The target is a cupin domain-containing protein from Flavobacteriales.

Target sequence: MKVKKNPKTQLLSEGKVFKNLKMMAEANTIGPKHLSVEESVLVILKGKAVLKINDKEYALEVGETKIIPGGIEHYLEIIEDTEAIHIMPVDNKIKILIE

Starting antibody Fv, with the heavy and light chains each numbered sequentially: VH: EVQLVQSGAEVKKPGASVKVSCKASGYTFTDAYMYWVRQAPGQGLEWIGEIIIKYNVINFNEKFKSRATLTVDTSTSTAYLELSSLRSEDTAVYYCARERGDTYWGQGTLVTVSS VL: DIQMTQSPSSLSASVGDRVTITCKASQNVTLGVAWFQQKPGKAPKGLIRSMSRLQSGVPSRFSGSGSGTDFTLTISSLQPEDFATYYCQQDGYLPDTFGQGTKVEIK

Predicted starting complex, target first:
Amino acid sequence: MKVKKNPKTQLLSEGKVFKNLKMMAEANTIGPKHLSVEESVLVILKGKAVLKINDKEYALEVGETKIIPGGIEHYLEIIEDTEAIHIMPVDNKIKILIE
Amino acid sequence: EVQLVQSGAEVKKPGASVKVSCKASGYTFTDAYMYWVRQAPGQGLEWIGEIIIKYNVINFNEKFKSRATLTVDTSTSTAYLELSSLRSEDTAVYYCARERGDTYWGQGTLVTVSS
Amino acid sequence: DIQMTQSPSSLSASVGDRVTITCKASQNVTLGVAWFQQKPGKAPKGLIRSMSRLQSGVPSRFSGSGSGTDFTLTISSLQPEDFATYYCQQDGYLPDTFGQGTKVEIK
């Protein structure tokens, strides 16, 4: 009983090399399939999510981090209300696939 | 420093194909992504599709998906757009654009489709 | 597809005026929009990325702001060389889409 819903995203800070986005998503939702041009780091601040990538699943909980490869489609399944920081190069671009 | 130089103007008949080239210089070709946009006379900008070169990931506007092909030749740092089954409404200036933070555009290629 | 609607379609302003162009998305594009300038007979030129990031070589009189569905390009003190058509673009959702353009004419 999972509902597709885009997470809320907010730019928190930006330096010369990195930018940081905050992501907030509701429990029992599925985020959109997407990719980014550069690799990035996802850090879970609150909640639980499952990263789905390359037909594999990775459970992510508070304090866990994940390197997300560039150029590869993935999505998040949100188990509990989740807050995360997404650290990426300033020039990175995220492309959301609308199905 | 970043430069995109496109092939020259083309005149085509309905039903033909056109292949527009975009030669890049001034940066590492595979480190950016490229997209193609067209502009019919007196009209706005229409996105055709894109390629993330280092991963060969290609996305199209559904409007063009059946008729358009995007390719690259990394040995010559050149991107190509091929559009088949041309119609008069395909008459437009076709632009390549390269993005890595800043966006740079080619000079445009006029494609005229007429009987 | 996400529709981008610009307003106004055209405007006339004097040198030194503050000019504001808006762009409204048909759904949330929170990762932002880009802005482009196009002069007659020329290719578009990038101005703003990610809502507010100024591209290299673009004068500081240009700025972008907004979030969600509502985005604004501002020219704080219009100059004669700013005569052009301006386009917004959303590039976070496939397919990428552009606004219809806003023509800025100098009085």
């Amino acid at each position: 009983m999972k509902v597709k819903k885009n997470p809320k995203t907010q730019l928190l800070s930006e330096g010369k090399v990195f930018k940081n986005l905050k992501m907030m998503a509701e429990a029992n939702t599925i985020g959109p399939k997407h990719l980014s041009v550069e690799e990035s780091v996802l850090v879970i601040l609150k909640g639980k999510a499952v990263l789905k990538i390359n037909d594999k699943e990775y459970a992510l909980e508070v304090g866990e981090t994940k390197i997300i490869p560039g150029g590869i489609e993935h999505y998040l399944e949100i188990i509990e209300d989740t807050e995360a920081i997404h650290i990426m190069p300033v020039d990175n671009k995220i492309k959301i696939l609308i199905e | 420093e970043v430069q995109l130089v496109q092939s020259g103007a083309e005149v085509k008949k309905p039903g033909a194909s056109v292949k527009v080239s975009c030669k890049a210089s001034g940066y590492t070709f595979t480190d950016a992504y490229m997209y193609w946009v067209r502009q019919a006379p007196g009209q706005g900008l229409e996105w055709i599709g894109e390629i993330i070169i280092k991963y060969n990931v290609i996305n199209f506007n559904e409007k063009f998906k059946s008729r358009a092909t995007l390719t690259v030749d990394t040995s010559t740092s050149t991107a190509y757009l091929e559009l088949s089954s041309l119609r008069s409404e395909d008459t437009a200036v076709y632009y390549c654009a390269r993005e890595r933070g800043d966006t740079y555009w080619g000079q445009g290629t006029l494609v005229t489709v007429s009987s | 597809d996400i529709q981008m609607t610009q307003s106004p379609s055209s405007l006339s302003a004097s040198v030194g005026d503050r000019v504001t162009i808006t762009c409204k998305a048909s759904q949330n594009v929170t990762l932002g929009v880009a802005w482009f300038q196009q002069k007659p007979g020329k290719a578009p030129k990038g101005l703003i990325r990610s809502m507010s990031r100024l591209q290299s070589g673009v004068p500081s009189r240009f700025s972008g702001s907004g979030s969600g569905t509502d985005f604004t390009l501002t020219i704080s003190s219009l100059q004669p060389e700013d005569f052009a058509t301006y386009y917004c673009q959303q590039d976070g959702y496939l397919p990428d889409t552009f606004g219809q353009g806003t023509k800025v004419e100098i009085k």

All structures and binding outcomes described here are computed predictions rather than measurements.

What happens if heavy I52->F, heavy K54->H and light Y93->Q are made together? The variant is expected to be a much weaker binder than the starting design, which serves as the baseline. Originally, heavy I52 rests on target V37, heavy K54 forms a salt bridge with target E38, and light Y93 lies against target I96 and I98. The variant has no reliable pose, so the loss cannot be traced to any one mutation.

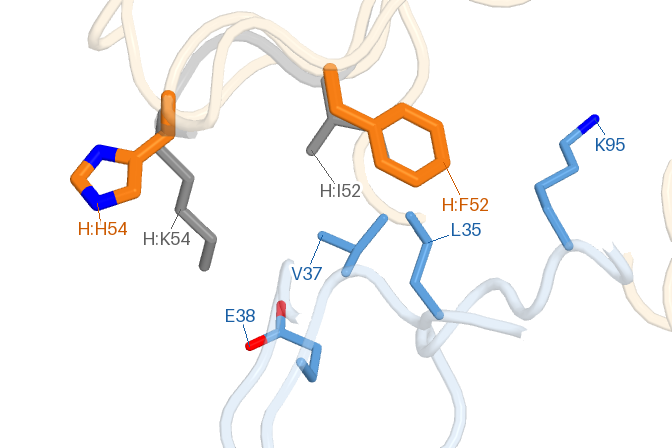
Heavy I52->F and K54->H near target L35, V37, E38 and K95, with old side chains in gray, new ones in orange and target residues in blue. Dashes in these pictures mark polar contacts in a single prediction; only those that persist from model to model count as bonds in the text.

Does light S50->G, in CDR-L2, make a difference? Predicted binding stays about the same, and the baseline is kept. The serine only grazes target K19, and glycine makes no lasting contact. Although light R53 gains a salt bridge to target E14, the serine itself seems to contribute little.

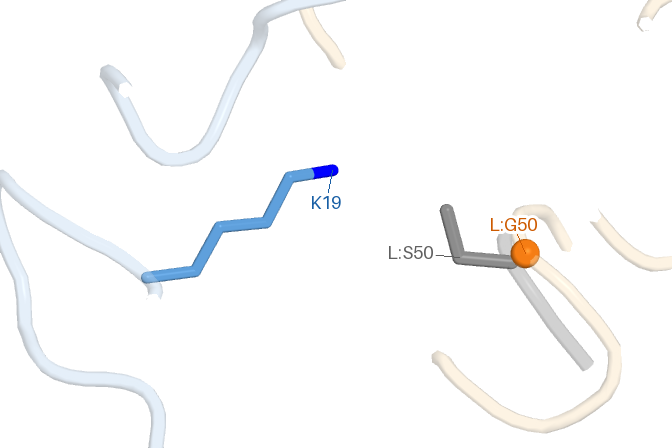
Light S50->G beside target K19.

How does heavy V57->S, in CDR-H2, fare? This variant is expected to be a stronger binder and becomes the baseline. Valine only brushes target L35 and G71, whereas serine settles against G71 and hydrogen bonds to its backbone. A glycine leaves the backbone exposed, and the branched valine may have hindered a close approach. Elsewhere, light R53 pairs with target E14, while light D91 loses a backbone hydrogen bond to target K95.

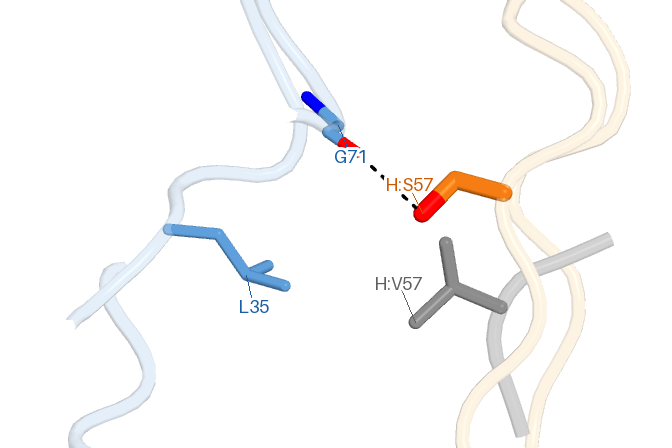
Heavy V57->S with target L35 and G71.

What about combining heavy K54->R, heavy R100->H and light D96->W? A much weaker binder is expected, so none is kept. Arginine at heavy 54 retains the positive charge but not the salt bridge to target E38. Heavy 100, in CDR-H3, is at the fringe of the interface with either side chain. At light 96, in CDR-L3, tryptophan lies against target K95 where aspartate paired with its charge. The lost charge pairs could explain the drop, but their separate effects are unknown.

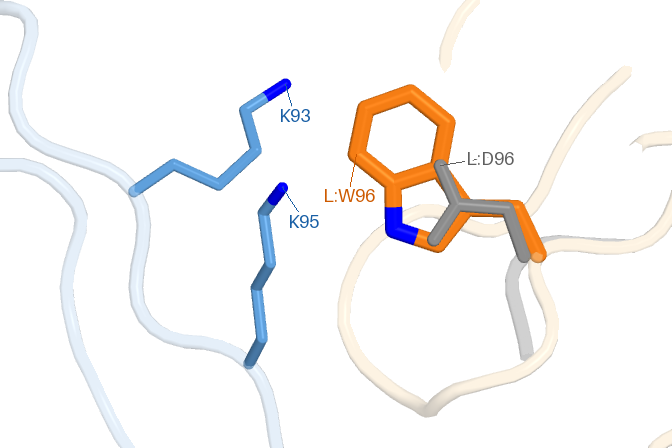
Light D96->W with target K93 and K95.

Target lysines lie near CDR-H1, so what does heavy Y33->D do? It is expected to give a weaker binder and is set aside. Tyrosine touches target V37 and K93 and hydrogen bonds to K93. Aspartate keeps only the V37 contact and forms no salt bridge, probably because it is too short. An opposite charge is of little use unless it can reach its partner.

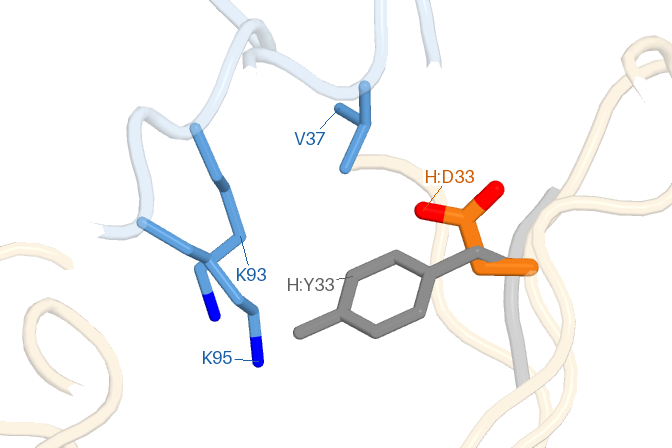
Heavy Y33->D among target V37, K93 and K95.

What follows from light L31->E, in CDR-L1? The expectation is a stronger binder, and this becomes the baseline. Leucine rests on target I96, while glutamate has no steady partner, and heavy Y33 now leans on target K95. These contacts do not clearly explain the gain. A negative charge may suit this lysine-rich surface from a distance, but that is conjecture.

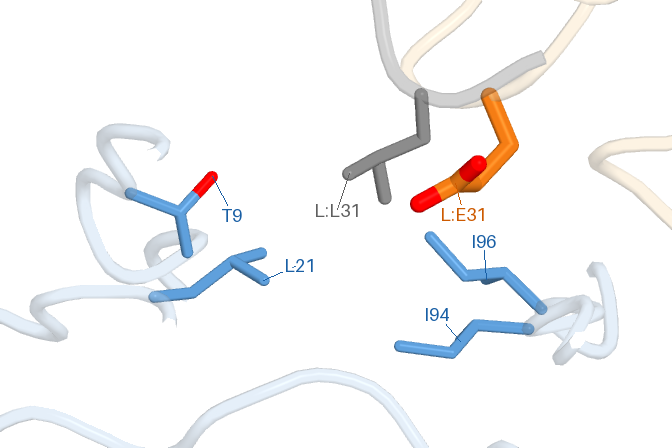
Light L31->E near target T9, L21, I94 and I96.

How does light D96->W behave on its own? The variant is expected to be a weaker binder, and aspartate stays. Tryptophan presses against target K93 and K95, but the salt bridge to K95 disappears, as does the contact between light L94 and target L97. The bulky double ring may fit too poorly to repay what it displaces.

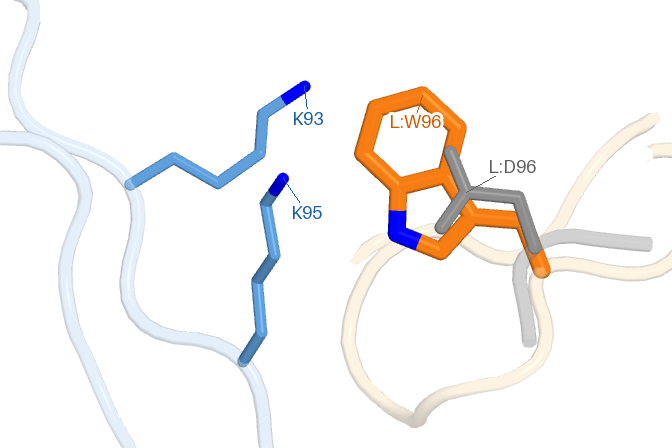
Light D96->W alongside target K93 and K95.

Nearby in CDR-L3, what is the effect of light L94->Y? Binding is expected to be about as strong as before, so leucine is retained. Both side chains lie against target K95 and L97, and the backbone hydrogen bond to target I96 persists. Tyrosine also reaches target L35, while heavy Y33 trades its packing on K95 for a hydrogen bond to target K93. Either large, mostly nonpolar side chain appears to serve.

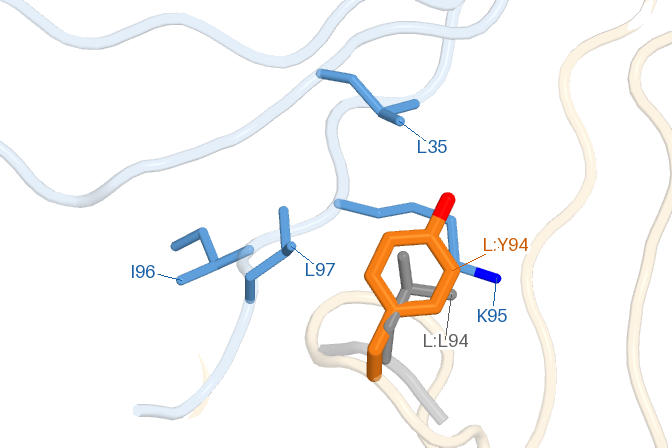
Light L94->Y with target L35, K95, I96 and L97.

Where do heavy Y33->H, heavy S57->R and light R49->S lead? Together they leave predicted binding roughly unchanged and are not adopted. Histidine keeps target V37 but loses K95. Arginine gives up the hydrogen bond to target G71, lies along L35, G71 and E73, and forms a salt bridge with E73. Light 49, a framework position, loses a faint contact with target D91, and heavy E99 loses its salt bridge to target K93. Gains and losses may be cancelling.

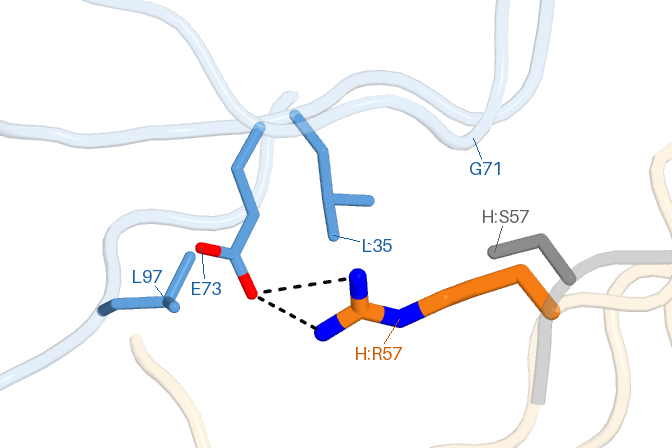
Heavy S57->R with target L35, G71, E73 and L97.

What does heavy I52->Y do in CDR-H2? The result is expected to be a weaker binder, so isoleucine remains. Either residue rests on target V37, but the neighbours change. Heavy K54 loses its salt bridge to target E38, and heavy Y55 and S57 lose their hydrogen bonds to the backbone of target E39 and G71. New bonds from heavy Y35 to target K95 and from heavy Y55 to target V37 apparently do not compensate. The larger ring probably pushes the loop out of position.

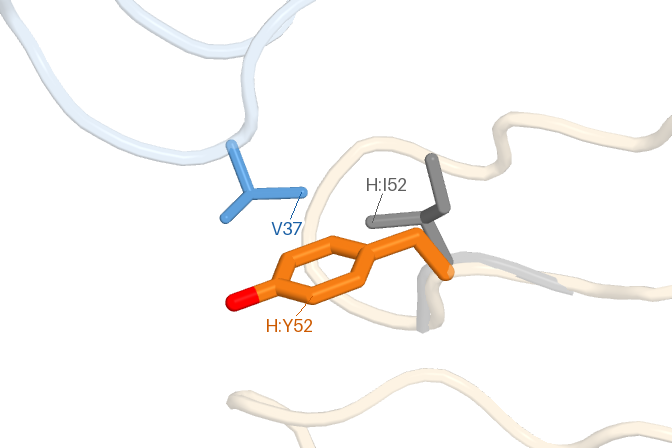
Heavy I52->Y at target V37, with the old binder laid onto the new pose.

In the same loop, how does heavy Y55->D turn out? A weaker binder is expected, and the baseline stands. Tyrosine lies against target E38 and G70 and hydrogen bonds to the backbone of E39. Aspartate merely skims target V37, G70 and G71. It lacks the ring's reach and flat surface, and its charge is probably unwelcome near the target's glutamates.

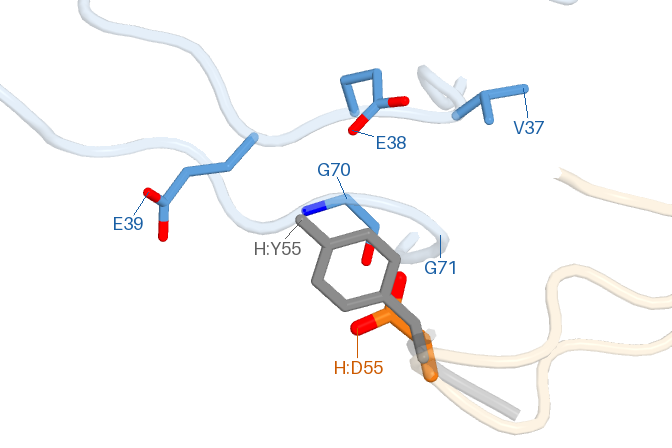
Heavy Y55->D near target V37, E38, E39, G70 and G71.

Does heavy S57->A, which removes a hydroxyl, matter? Alanine is expected to bind about as well, and serine is kept. The hydrogen bond to target G71 goes, but the close packing remains. This suggests that the earlier gain came more from replacing valine with something that fits against G71 than from the hydrogen bond.

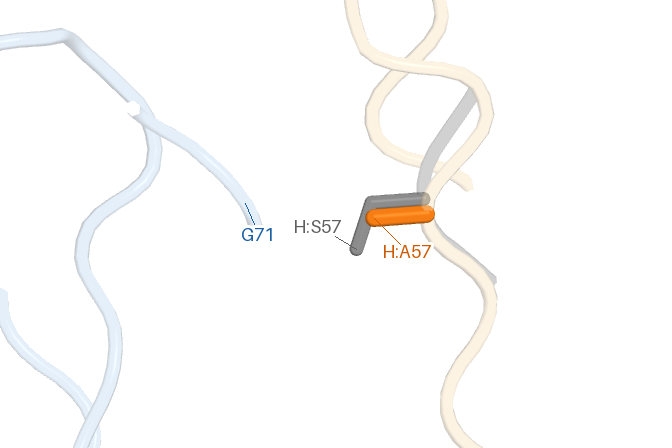
Heavy S57->A against target G71.

What is the result of heavy Y33->H, light R53->Y and light Y93->E together? This combination is expected to be a much weaker binder and is dropped. Histidine again loses target K95. At light 53, in CDR-L2, the salt bridge to target E14 becomes a hydrogen bond. Glutamate at light 93 still touches target I96 and I98, but puts a charge against nonpolar side chains, and light I2 loses contact with I98. Any of these changes could contribute.

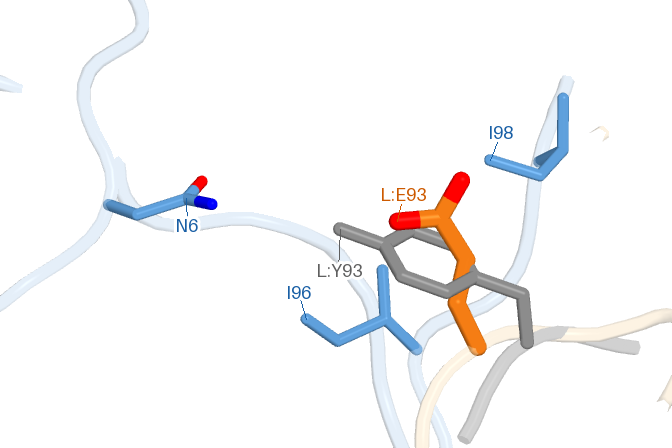
Light Y93->E with target N6, I96 and I98.

How does an uncharged replacement, heavy Y55->L, compare with tyrosine? It is expected to make a much weaker binder and is not kept. Leucine touches target V37 and G71 instead of E38 and G70, and cannot hydrogen bond to E39. The whole pose shifts: heavy S57 leaves target G71 and light I2 leaves target I98, though new contacts appear, including a salt bridge from light E31 to target K19. Taken with the aspartate result, this suggests that the tyrosine helps set how the antibody docks.

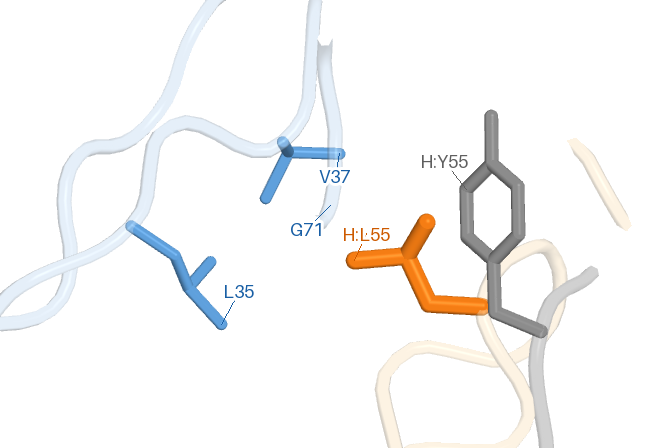
Heavy Y55->L near target L35, V37 and G71, with the old binder laid onto the new pose.

What comes of heavy A32->G, light G92->L and light D96->Y? The variant is expected to be a stronger binder, and all three mutations enter the baseline. Heavy 32, in CDR-H1, goes from no steady contact to brushing target V37 and E38. Light 92 keeps its backbone hydrogen bond to target I96 and adds a nonpolar side chain against that residue. Light 96 swaps its salt bridge to target K95 for a hydrogen bond. Heavy Y33 also bonds to K95, while heavy Y55 loses its bond to target E39. The added packing is a plausible benefit, but no mutation can be credited separately.

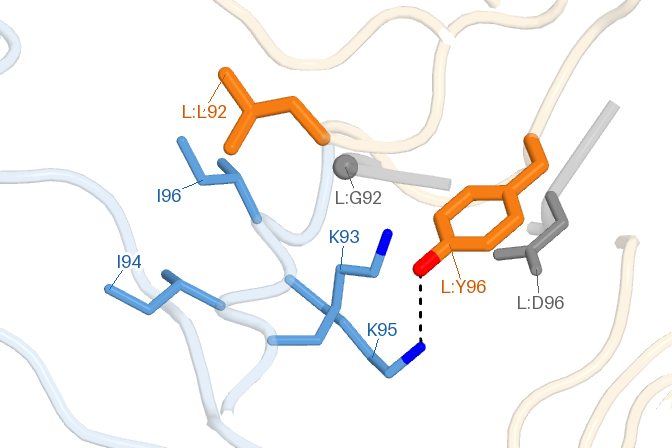
Light G92->L and D96->Y along target K93, I94, K95 and I96.

What does light Y96->F reveal about the new hydroxyl? No real change in binding is expected, and tyrosine stays. Phenylalanine lies against target K95 without hydrogen bonding, and heavy Y33 also loses its bond to that lysine. Neither bond appears essential. A single ring seems to suit this spot, whereas tryptophan, tried on an earlier baseline, may have been too large.

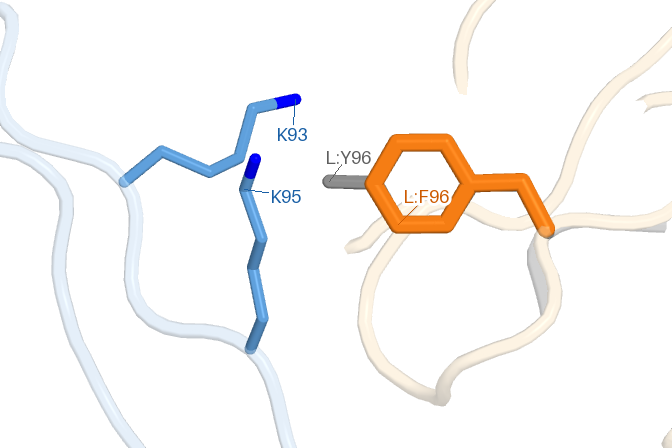
Light Y96->F with target K93 and K95.

What happens with light L94->Q? Here a much weaker binder is expected, so leucine stays. Glutamine preserves the backbone hydrogen bond to target I96 and touches L97, but no longer rests on K95. That lysine loses its contacts with heavy E50, salt bridge included, and its hydrogen bond with light Y96, pairing with light D91 instead. Since tyrosine was tolerated earlier, a large, mostly nonpolar side chain here probably holds the lysine's hydrocarbon stem in place.

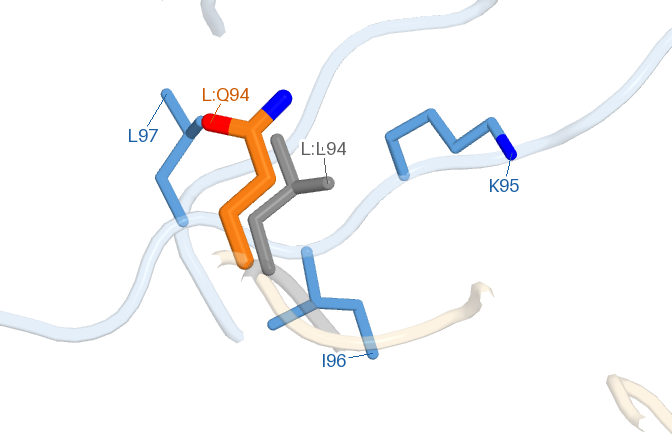
Light L94->Q with target K95, I96 and L97.

How do heavy Y33->F, heavy G101->H and light R53->L fare together? They are expected to yield a weaker binder and are not carried forward. Phenylalanine keeps the packing on target V37, K93 and K95 but loses the hydrogen bond to K95. Histidine, in CDR-H3, rests on target D91, which glycine hardly reached. Leucine at light 53 loses the salt bridge to target E14 and finds no other partner. The lost polar contacts may outweigh the new packing, though their effects cannot be separated.

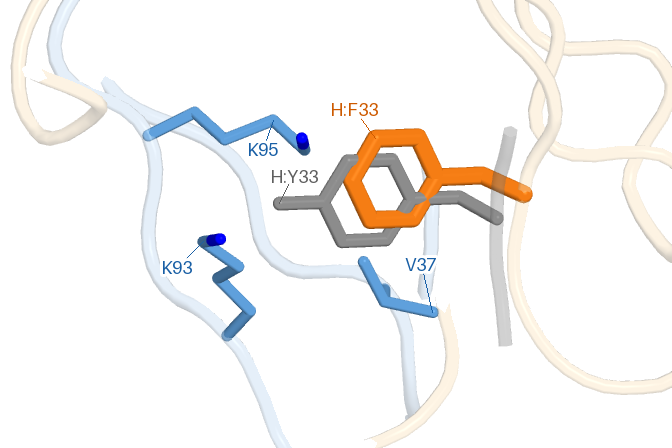
Heavy Y33->F among target V37, K93 and K95.

The best design overall therefore carries heavy A32->G and V57->S with light L31->E, G92->L and D96->Y. It is expected to be a much stronger binder than the starting design, and its interface is predicted with confidence.

Final sequence: VH: EVQLVQSGAEVKKPGASVKVSCKASGYTFTDGYMYWVRQAPGQGLEWIGEIIIKYNSINFNEKFKSRATLTVDTSTSTAYLELSSLRSEDTAVYYCARERGDTYWGQGTLVTVSS VL: DIQMTQSPSSLSASVGDRVTITCKASQNVTEGVAWFQQKPGKAPKGLIRSMSRLQSGVPSRFSGSGSGTDFTLTISSLQPEDFATYYCQQDLYLPYTFGQGTKVEIK

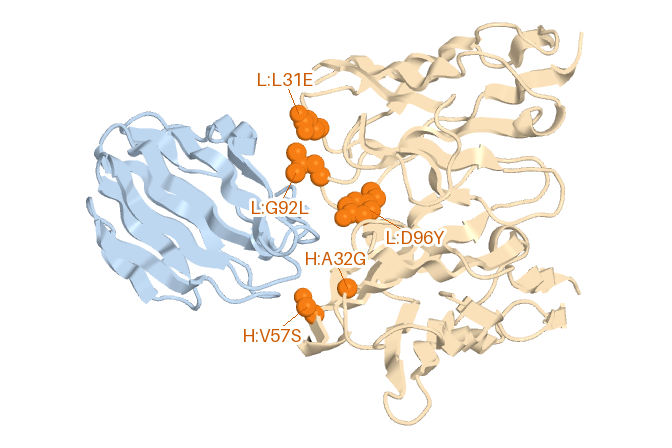
The whole final complex, with the target in pale blue, the binder in pale orange and side chains that differ from the start as orange spheres.

What, then, does this target want from a binder? Along its stretch from K93 to I98, the predictions favor backbone pairing supported by large, mostly nonpolar side chains. Light L92 and L94 hydrogen bond to the backbone of target I96, light Y93 covers target I96 and I98, and leucine or tyrosine at light 94 rests on target K95. The lysines are met by both charges and rings: heavy E99 and light D91 pair with target K93, heavy E50 pairs with target K95, and heavy Y33 and a tyrosine or phenylalanine at light 96 flank K95.

Around target V37, E38, G70 and G71, the predictions favor isoleucine at heavy 52, tyrosine at heavy 55, and serine or alanine over valine at heavy 57. Heavy K54 and light R53 supply salt bridges to target E38 and E14 and look worth keeping, though both were changed only in combinations. Glutamate is favored over leucine at light 31, without a direct contact to explain it.

The predictions disfavor tyrosine at heavy 52, tryptophan at light 96, glutamine at light 94, aspartate at heavy 33, and aspartate or leucine at heavy 55. Throughout, they tend to favor side chains that fit while leaving their neighbours' packing and charge pairs intact.